# Side-chain swaps in a minibinder against a Lysobacter Knr4/Smi1-like protein

A loop glutamine, set between a tyrosine and an arginine, lay at the heart of the site on the target, a Knr4/Smi1-like domain-containing protein from Lysobacter. The starting design, a 69-residue minibinder, approached it with both a helix and a strand. All structures and outcomes described here came from computation and remain unverified by experiment.

Target sequence: MYRARIIDAGLEGHLPIQGLSPKQIADIEAAQGVVVPSAYRDFLLECGESAGLLCNDAEFFYPALKYLKQDLQEILNDDDEDVRGFEFDLPPNALVIGSYQGRQHDYLICDGTNDPPVHRLVIMKGSTQLHESFTYYIARMIGSYQKAQQDS

Starting binder: SRERRERYLALLRRQLEALERGLPPPMVFFDPDGDDDGGELRIYSPADPEARRRLEAEIARVEAYLASR

Modelled complex:
Amino acid sequence: MYRARIIDAGLEGHLPIQGLSPKQIADIEAAQGVVVPSAYRDFLLECGESAGLLCNDAEFFYPALKYLKQDLQEILNDDDEDVRGFEFDLPPNALVIGSYQGRQHDYLICDGTNDPPVHRLVIMKGSTQLHESFTYYIARMIGSYQKAQQDS
Amino acid sequence: SRERRERYLALLRRQLEALERGLPPPMVFFDPDGDDDGGELRIYSPADPEARRRLEAEIARVEAYLASR
Repeated sequence: MYRARIIDAGLEGHLPIQGLSPKQIADIEAAQGVVVPSAYRDFLLECGESAGLLCNDAEFFYPALKYLKQDLQEILNDDDEDVRGFEFDLPPNALVIGSYQGRQHDYLICDGTNDPPVHRLVIMKGSTQLHESFTYYIARMIGSYQKAQQDS
Repeated sequence: SRERRERYLALLRRQLEALERGLPPPMVFFDPDGDDDGGELRIYSPADPEARRRLEAEIARVEAYLASR
């Protein structure tokens, strides 16, 4: 499903589209202390290692997924110039799925919902609900990267 | 931590290599000065010379941080 959509959007780019094993997904669950929602699990099984050009400029794939939550927690506790005065309590059941230059972090809330909303934390600005579901979030990301490719 | 920044630097270097090979993924940069549109990612075209300059600048910034530690 995701593989065909990525190819149809022109995002293969001579780069692999490869999923994760169930063991690698379990490693992410252990590292982030959550149960992965089924919609995101489906994405990880098809594309969790790489997805061609889709999100290739971000920390969005394995093995980075094992570190994204720890890395965000470190950023939030760092009194360096980047986060001075900014306070945010990341929910314990958050699953961080993407990080863009350490300034923008996308996450899910793992509360048993199969296709949960995607939230976006922007350092120094706060968190908003970006999209009502993970599947919609991915569709929007595919469209954004497709547009960027057409403009090249 | 040093480990986090080293992982990030490795990602940036892979993106620069891809750009130099003419296999440019879209570049994503957060724009702290102009982004009131709900936090949408800015995706630069591979042909945009600003994309390369920003990538090189970010690599230099992280390298300087690591050298100071």

Each variant was compared with its parent, the best design up to that point. Swaps always refer to binder residues.

## The first helix and the strands

The first variant combined Arg7→Tyr, Met27→Phe and Glu58→Arg. Arg7, in the binder's first helix, had packed against target Tyr67 and formed a salt bridge with Asp71. Met27 had grazed target Asp57, and Glu58 had paired with target Arg103. The variant was predicted to bind less avidly than the parent, and no reliable pose emerged. Losing two salt bridges and placing a positive charge near Arg103 could each have contributed.

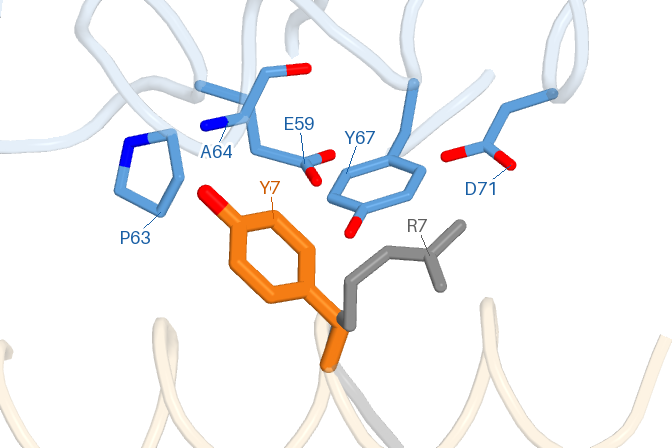
Arg7→Tyr overlaid on the parent's pose near target Tyr67 and Asp71, with the old side chain gray, the new one orange and target residues blue. In every panel, a dashed line is a polar contact in that particular model; the text goes by what most predictions agree on, which may be fewer bonds.

Arg7→Lys was paired with Arg69→Gln, altering the arginines that bridged to target Asp71 and Asp80, respectively. Predicted affinity decreased, and the binder could not be placed with confidence. Lysine kept the charge but lacked arginine's flat guanidinium group, which may have mattered beside Tyr67, although the two swaps were not separated.

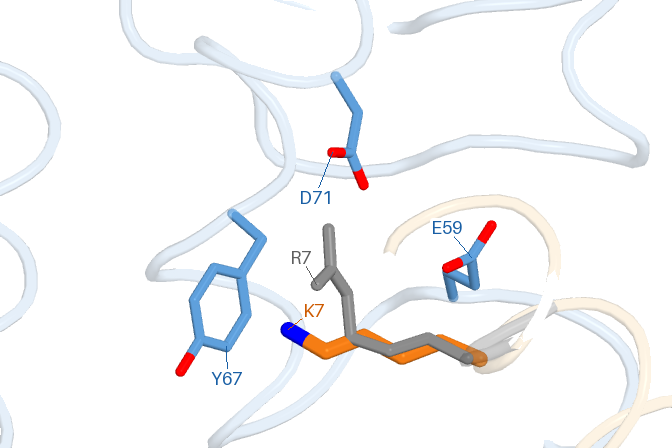
Arg7→Lys overlaid on the parent's pose near target Glu59, Tyr67 and Asp71.

Phe29→Leu, Pro32→Ala and Ala47→Leu came together. Phe29, on the first strand, had rested on target Gln101, while Pro32 had no lasting contact and Ala47 only brushed target Ser152. With these swaps, the modelled target was engaged about as well as by the parent. Leu29 packed on Tyr100 and hydrogen-bonded through the backbone to Gln101, and Leu47 lay against Ser152. Lost contacts, including the Arg69 bridge to target Asp80, may have offset these gains.

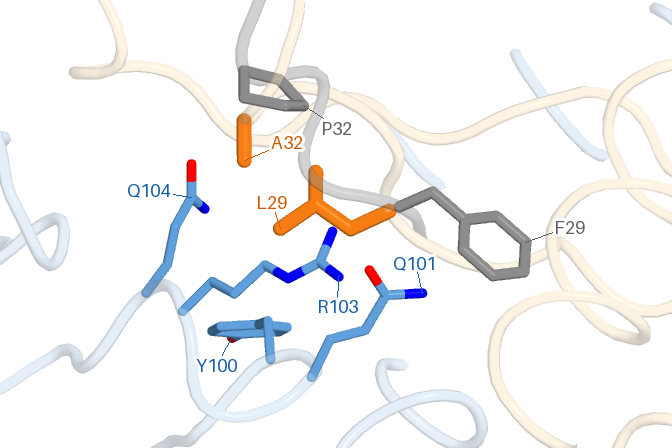
Phe29→Leu and Pro32→Ala with target Tyr100, Gln101, Arg103 and Gln104.

Leu41→Gln replaced a second-strand residue that had packed against target Tyr100, Gln104, Arg120 and Met141. It gave a computed affinity that was essentially conserved. Gln41 still lay against Tyr100 and Gln104, suggesting that this partly polar patch did not require a hydrophobic partner.

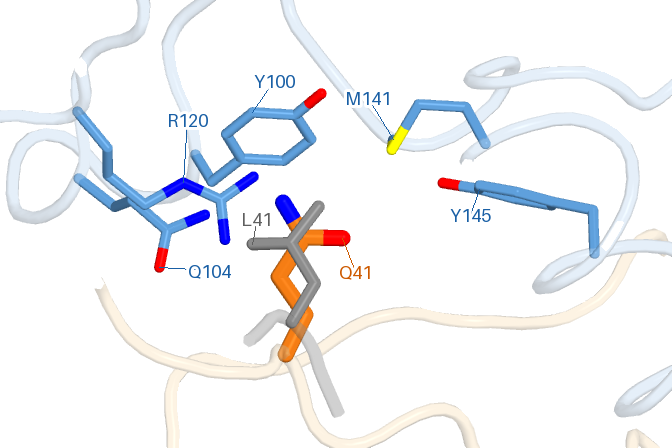
Leu41→Gln beside target Tyr100, Gln104, Arg120 and Met141.

## The binder's amino terminus and loops

Arg4→Gln, Pro26→Gly and Gly39→His were made at once. Arg4 had lain across target Asp71 and Ile75 and bridged to Glu74. In the binder's loops, Pro26 had packed on target Leu53 and Tyr145, and Gly39 had made a backbone hydrogen bond to Arg120. The predicted outcome for binding was a decline, without a dependable pose. Altered loop flexibility was a plausible cause, but no single swap could be blamed.

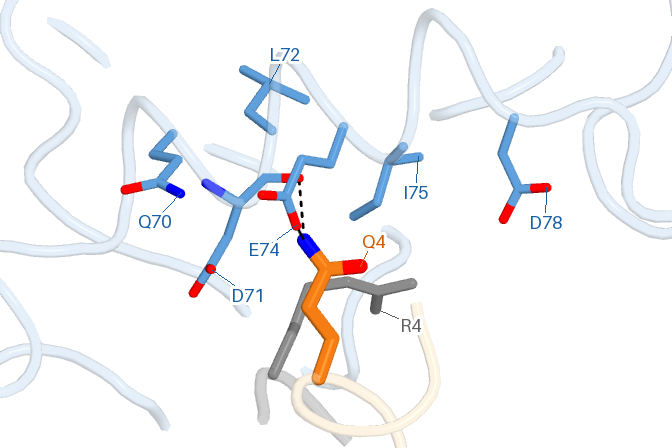
Arg4→Gln near target Asp71, Glu74, Ile75 and Asp78.

Ser1→Lys was combined with Pro24→Gln. Ser1 had hydrogen-bonded to target Glu74, and Pro24 had skimmed Leu53 and Gln149. In prediction, the pair amounted to a neutral change. Lys1 kept the backbone bond to Glu74 and added a salt bridge to Asp78, while Gln24 found no steady partner. A bridge at an exposed chain end was probably worth little.

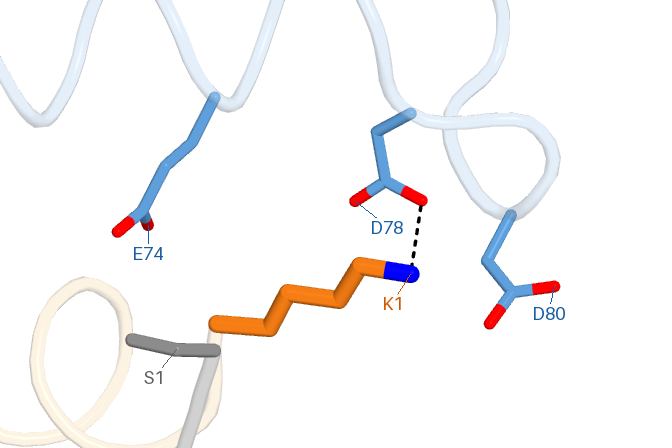
Ser1→Lys with target Glu74, Asp78 and Asp80.

## Charged patches and the target's acidic loop

Glu40→Tyr and Glu58→Leu replaced the glutamates that had paired with target Arg140 and Arg103, respectively. The variant was predicted to bind about as well as the parent. Tyr40 packed on target Val122 and Lys125 and hydrogen-bonded to Lys125 and, through the backbone, to Gln104. Leu58 settled against Gln101. The new contacts apparently made up for the lost charge pairs.

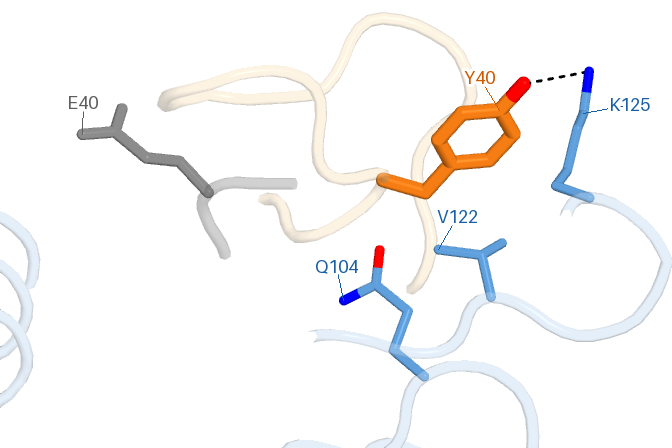
Glu40→Tyr near target Gln104, Val122 and Lys125, with the parent overlaid on the variant's pose.

Arg7→Tyr returned alongside Arg69→Asn, changing the residues that met target Tyr67 and Asp71 in one case and Asp80 in the other. Computed affinity fell relative to the parent, and the pose was uncertain. Because the Arg69 bridge had lapsed in neutral variants, position 7 was the likelier cause.

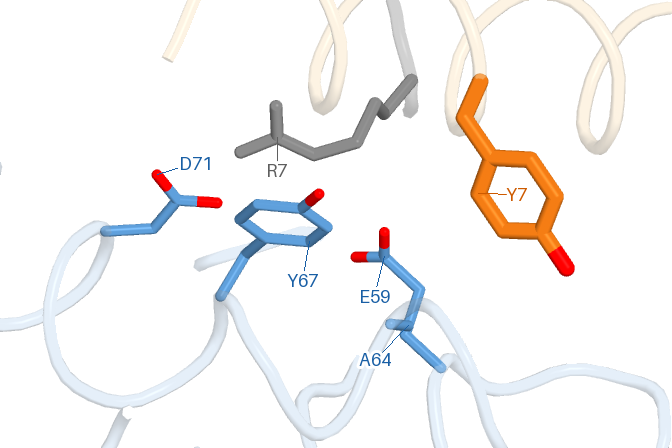
Arg7→Tyr beside target Glu59, Ala64, Tyr67 and Asp71.

Leu11→Phe was made with Pro25→Gln. Leu11, in the first helix, had packed on Ala58 and Glu59 of an acidic target loop, and Pro25 had lightly touched target Leu53 and Asn56. The target was predicted to be engaged better than by the parent, and both swaps were carried forward. Phe11 extended the packing to Asp57, whereas Gln25 only grazed Asn56. Broader coverage of the loop by the ring was a plausible explanation, though neither swap was tested alone.

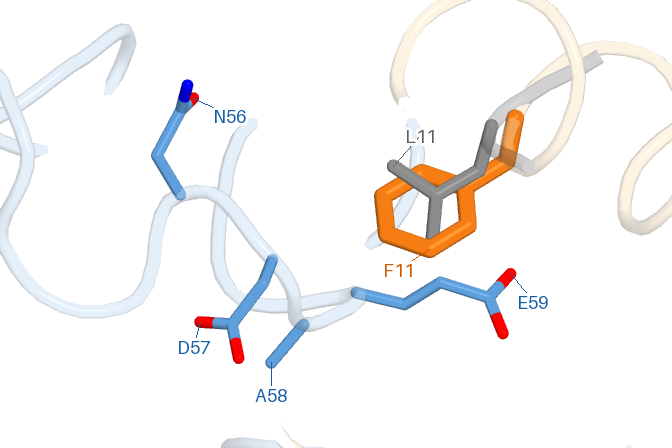
Leu11→Phe against target Asn56, Asp57, Ala58 and Glu59.

## Facing the target's Tyr67–Ile75 helix

Arg7→Trp was introduced alone, at the residue that lay on target Tyr67 and paired with Asp71. Predicted affinity was compromised, and no trustworthy pose was found. A large aromatic surface seemingly could not replace a side chain offering both packing and positive charge.

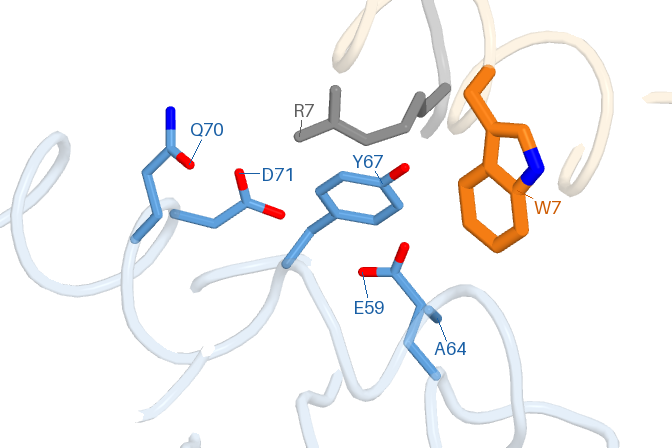
Arg7→Trp near target Glu59, Tyr67, Gln70 and Asp71.

Arg4→Trp accompanied Pro24→Ala. In this parent, Arg4 had packed along target Asp71, Glu74 and Ile75 and bridged to Glu74 and Asp78, while Pro24 had just reached Leu53. The modelled outcome was no appreciable change in binding. Trp4 packed on Asp71, Ile75 and Gly102, and Ala24 brushed His14 and Leu53. Packing appeared able to substitute for charge at position 4, perhaps helped by a new bridge from binder Arg5 to target Asp78.

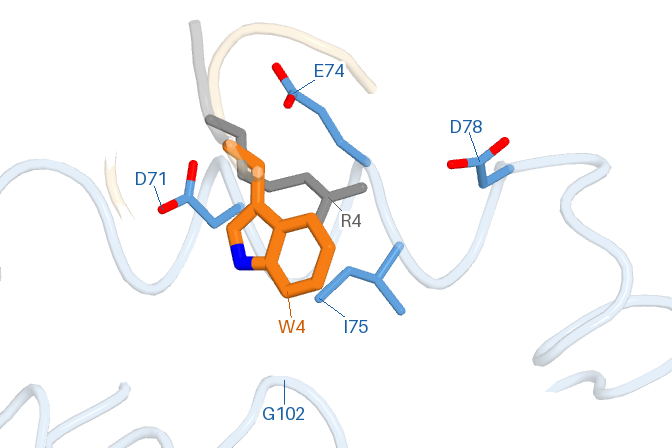
Arg4→Trp with target Asp71, Glu74, Ile75, Asp78 and Gly102.

## Around target Tyr100 and Gln101 and the neighboring helix

Val28→Asn, Phe29→Leu and Leu41→Gln altered both strands. In this parent, Val28 had packed on target Tyr100, while Phe29 and Leu41 had no persistent contacts. The set was a predicted improvement and became the new parent. Asn28 stayed on Tyr100 and made a backbone hydrogen bond to Asp57, Leu29 packed on Gln101, and Gln41 hydrogen-bonded to Gln101 and lay against Gln104. Binder Leu23 also gained packing on target Leu15 and Leu53. The strands probably sat better on this polar surface, but Leu29 and Gln41 had appeared earlier in neutral variants, so the gain may have depended on Asn28, the combination or the changed parent.

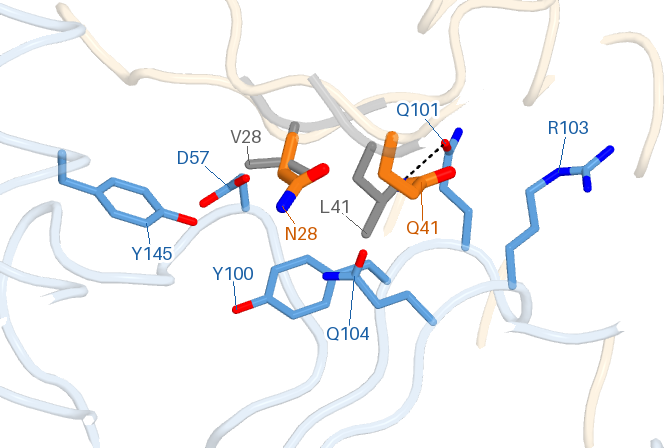
Leu41→Gln and Val28→Asn among target Asp57, Tyr100, Gln101 and Gln104.

Arg7→Asn placed a short amide where arginine had contacted target Tyr67 and Asp71. The variant was predicted to bind far less avidly than the parent and had no credible pose. Asparagine probably lacked both the reach to cover Tyr67 and the charge to pair with Asp71.

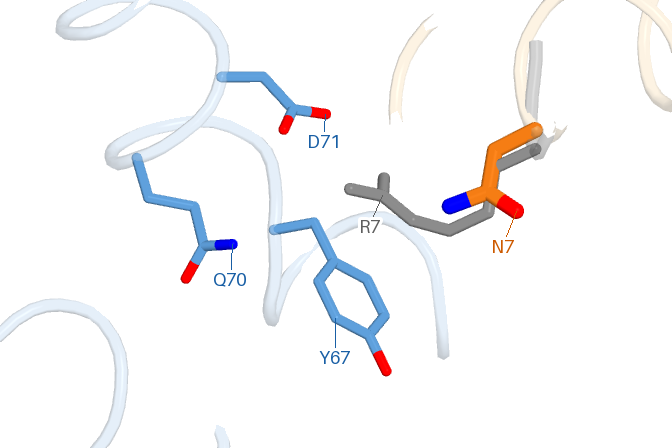
Arg7→Asn overlaid on the parent's pose near target Tyr67, Gln70 and Asp71.

Phe30→Ala was coupled with Tyr44→Ile. Phe30 had packed on target Arg103 and made a backbone hydrogen bond to Gln101, while Tyr44 had only skirted Ala148. Modelled affinity decreased. Ala30 made merely glancing contacts and Ile44 no steady ones, and binder Leu23 and Gln25 lost their hold on target Leu53. Removing the ring from Arg103 may have been costly, although the swap at 44 could have contributed.

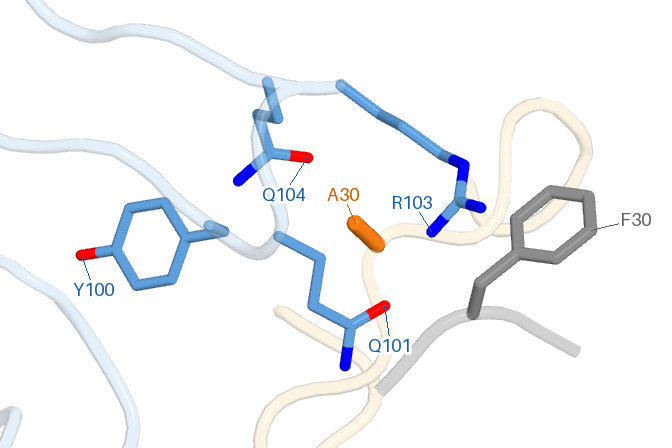
Phe30→Ala beside target Tyr100, Gln101, Arg103 and Gln104.

Leu29→Ala and Tyr44→Phe changed a residue packed on target Gln101 and another at the fringe of Ala148. With them in place, predicted engagement was worse than in the parent. Ala29 scarcely reached Gln101, Phe44 remained marginal, and the Leu23 and Gln25 contacts with target Leu53 again disappeared. Alanine was plausibly too small, but both this variant and the previous one also removed Tyr44, so a role for that residue could not be excluded.

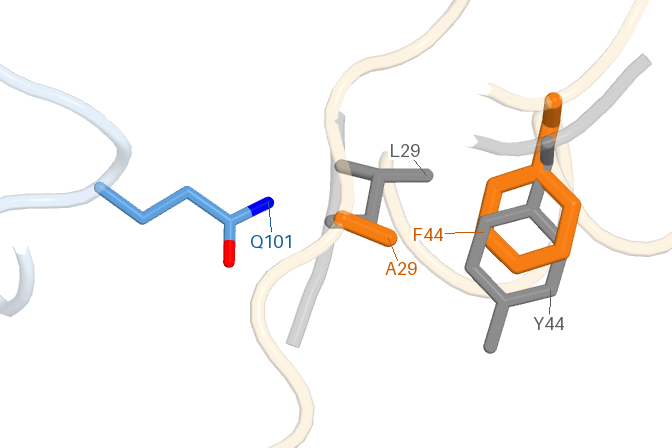
Leu29→Ala and Tyr44→Phe, shown with target Gln101.

Tyr8→Leu changed a first-helix residue that had packed on target Gln101. It gave a greatly improved predicted affinity and was retained. Leu8 still packed on Gln101, which gained backbone hydrogen bonds with binder Asn28 and Arg61 while losing that with Phe30. Binder Glu58 also packed on target Arg103. The smaller side chain may have let the binder close more snugly around the Gln101 loop.

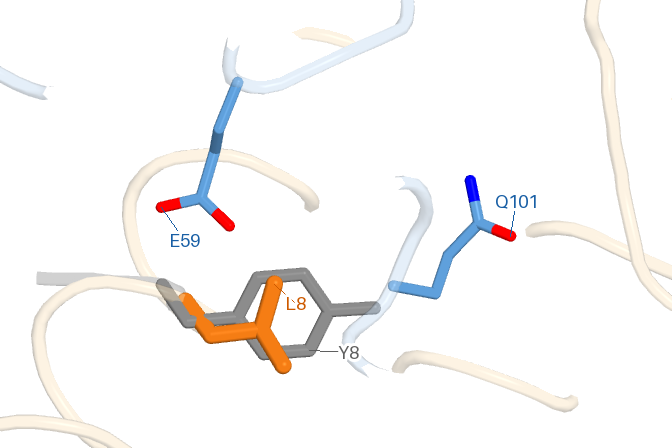
Tyr8→Leu with target Glu59 and Gln101.

## The whole interface

The best design carried Tyr8→Leu, Leu11→Phe, Pro25→Gln, Val28→Asn, Phe29→Leu and Leu41→Gln. It was predicted to bind far better than the starting design, with a confidently modelled interface.

Final binder: SRERRERLLAFLRRQLEALERGLPQPMNLFDPDGDDDGGEQRIYSPADPEARRRLEAEIARVEAYLASR

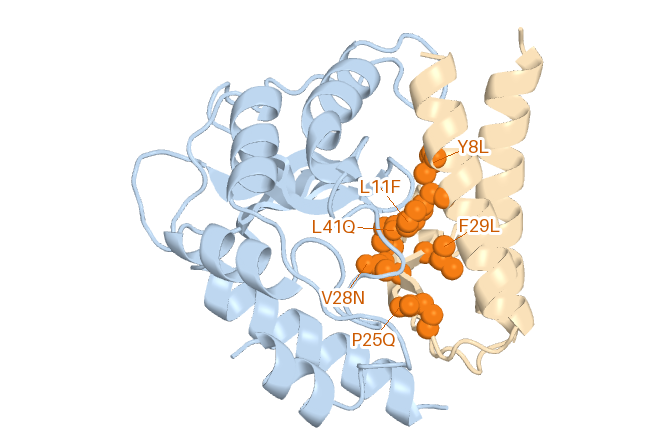
The final complex, with the target pale blue, the binder pale orange and side chains that differ from the start as orange spheres.

The predictions favored arginine at binder position 7, against target Tyr67 and Asp71. Every variant that replaced it fared worse, including the single swaps to tryptophan and asparagine. Around target Gln101, they favored leucine over tyrosine at position 8, the clearest isolated gain. With less certainty, because these came in combinations, they favored Leu29 and Gln41 against Gln101, Asn28 beside Asp57 and Tyr100, an aromatic ring at 11 over Asp57–Glu59, and Gln25, which in the final model hydrogen-bonded to Asn56 and the Leu53 backbone.

Positions 1, 4, 24, 40 and 58 accepted quite different side chains in neutral variants, and extra peripheral salt bridges brought no evident predicted benefit. Besides replacing Arg7, the changes best avoided were those seen in weaker combinations, particularly alanine at 29 or 30, substitution of Tyr44, and glycine in place of Pro26.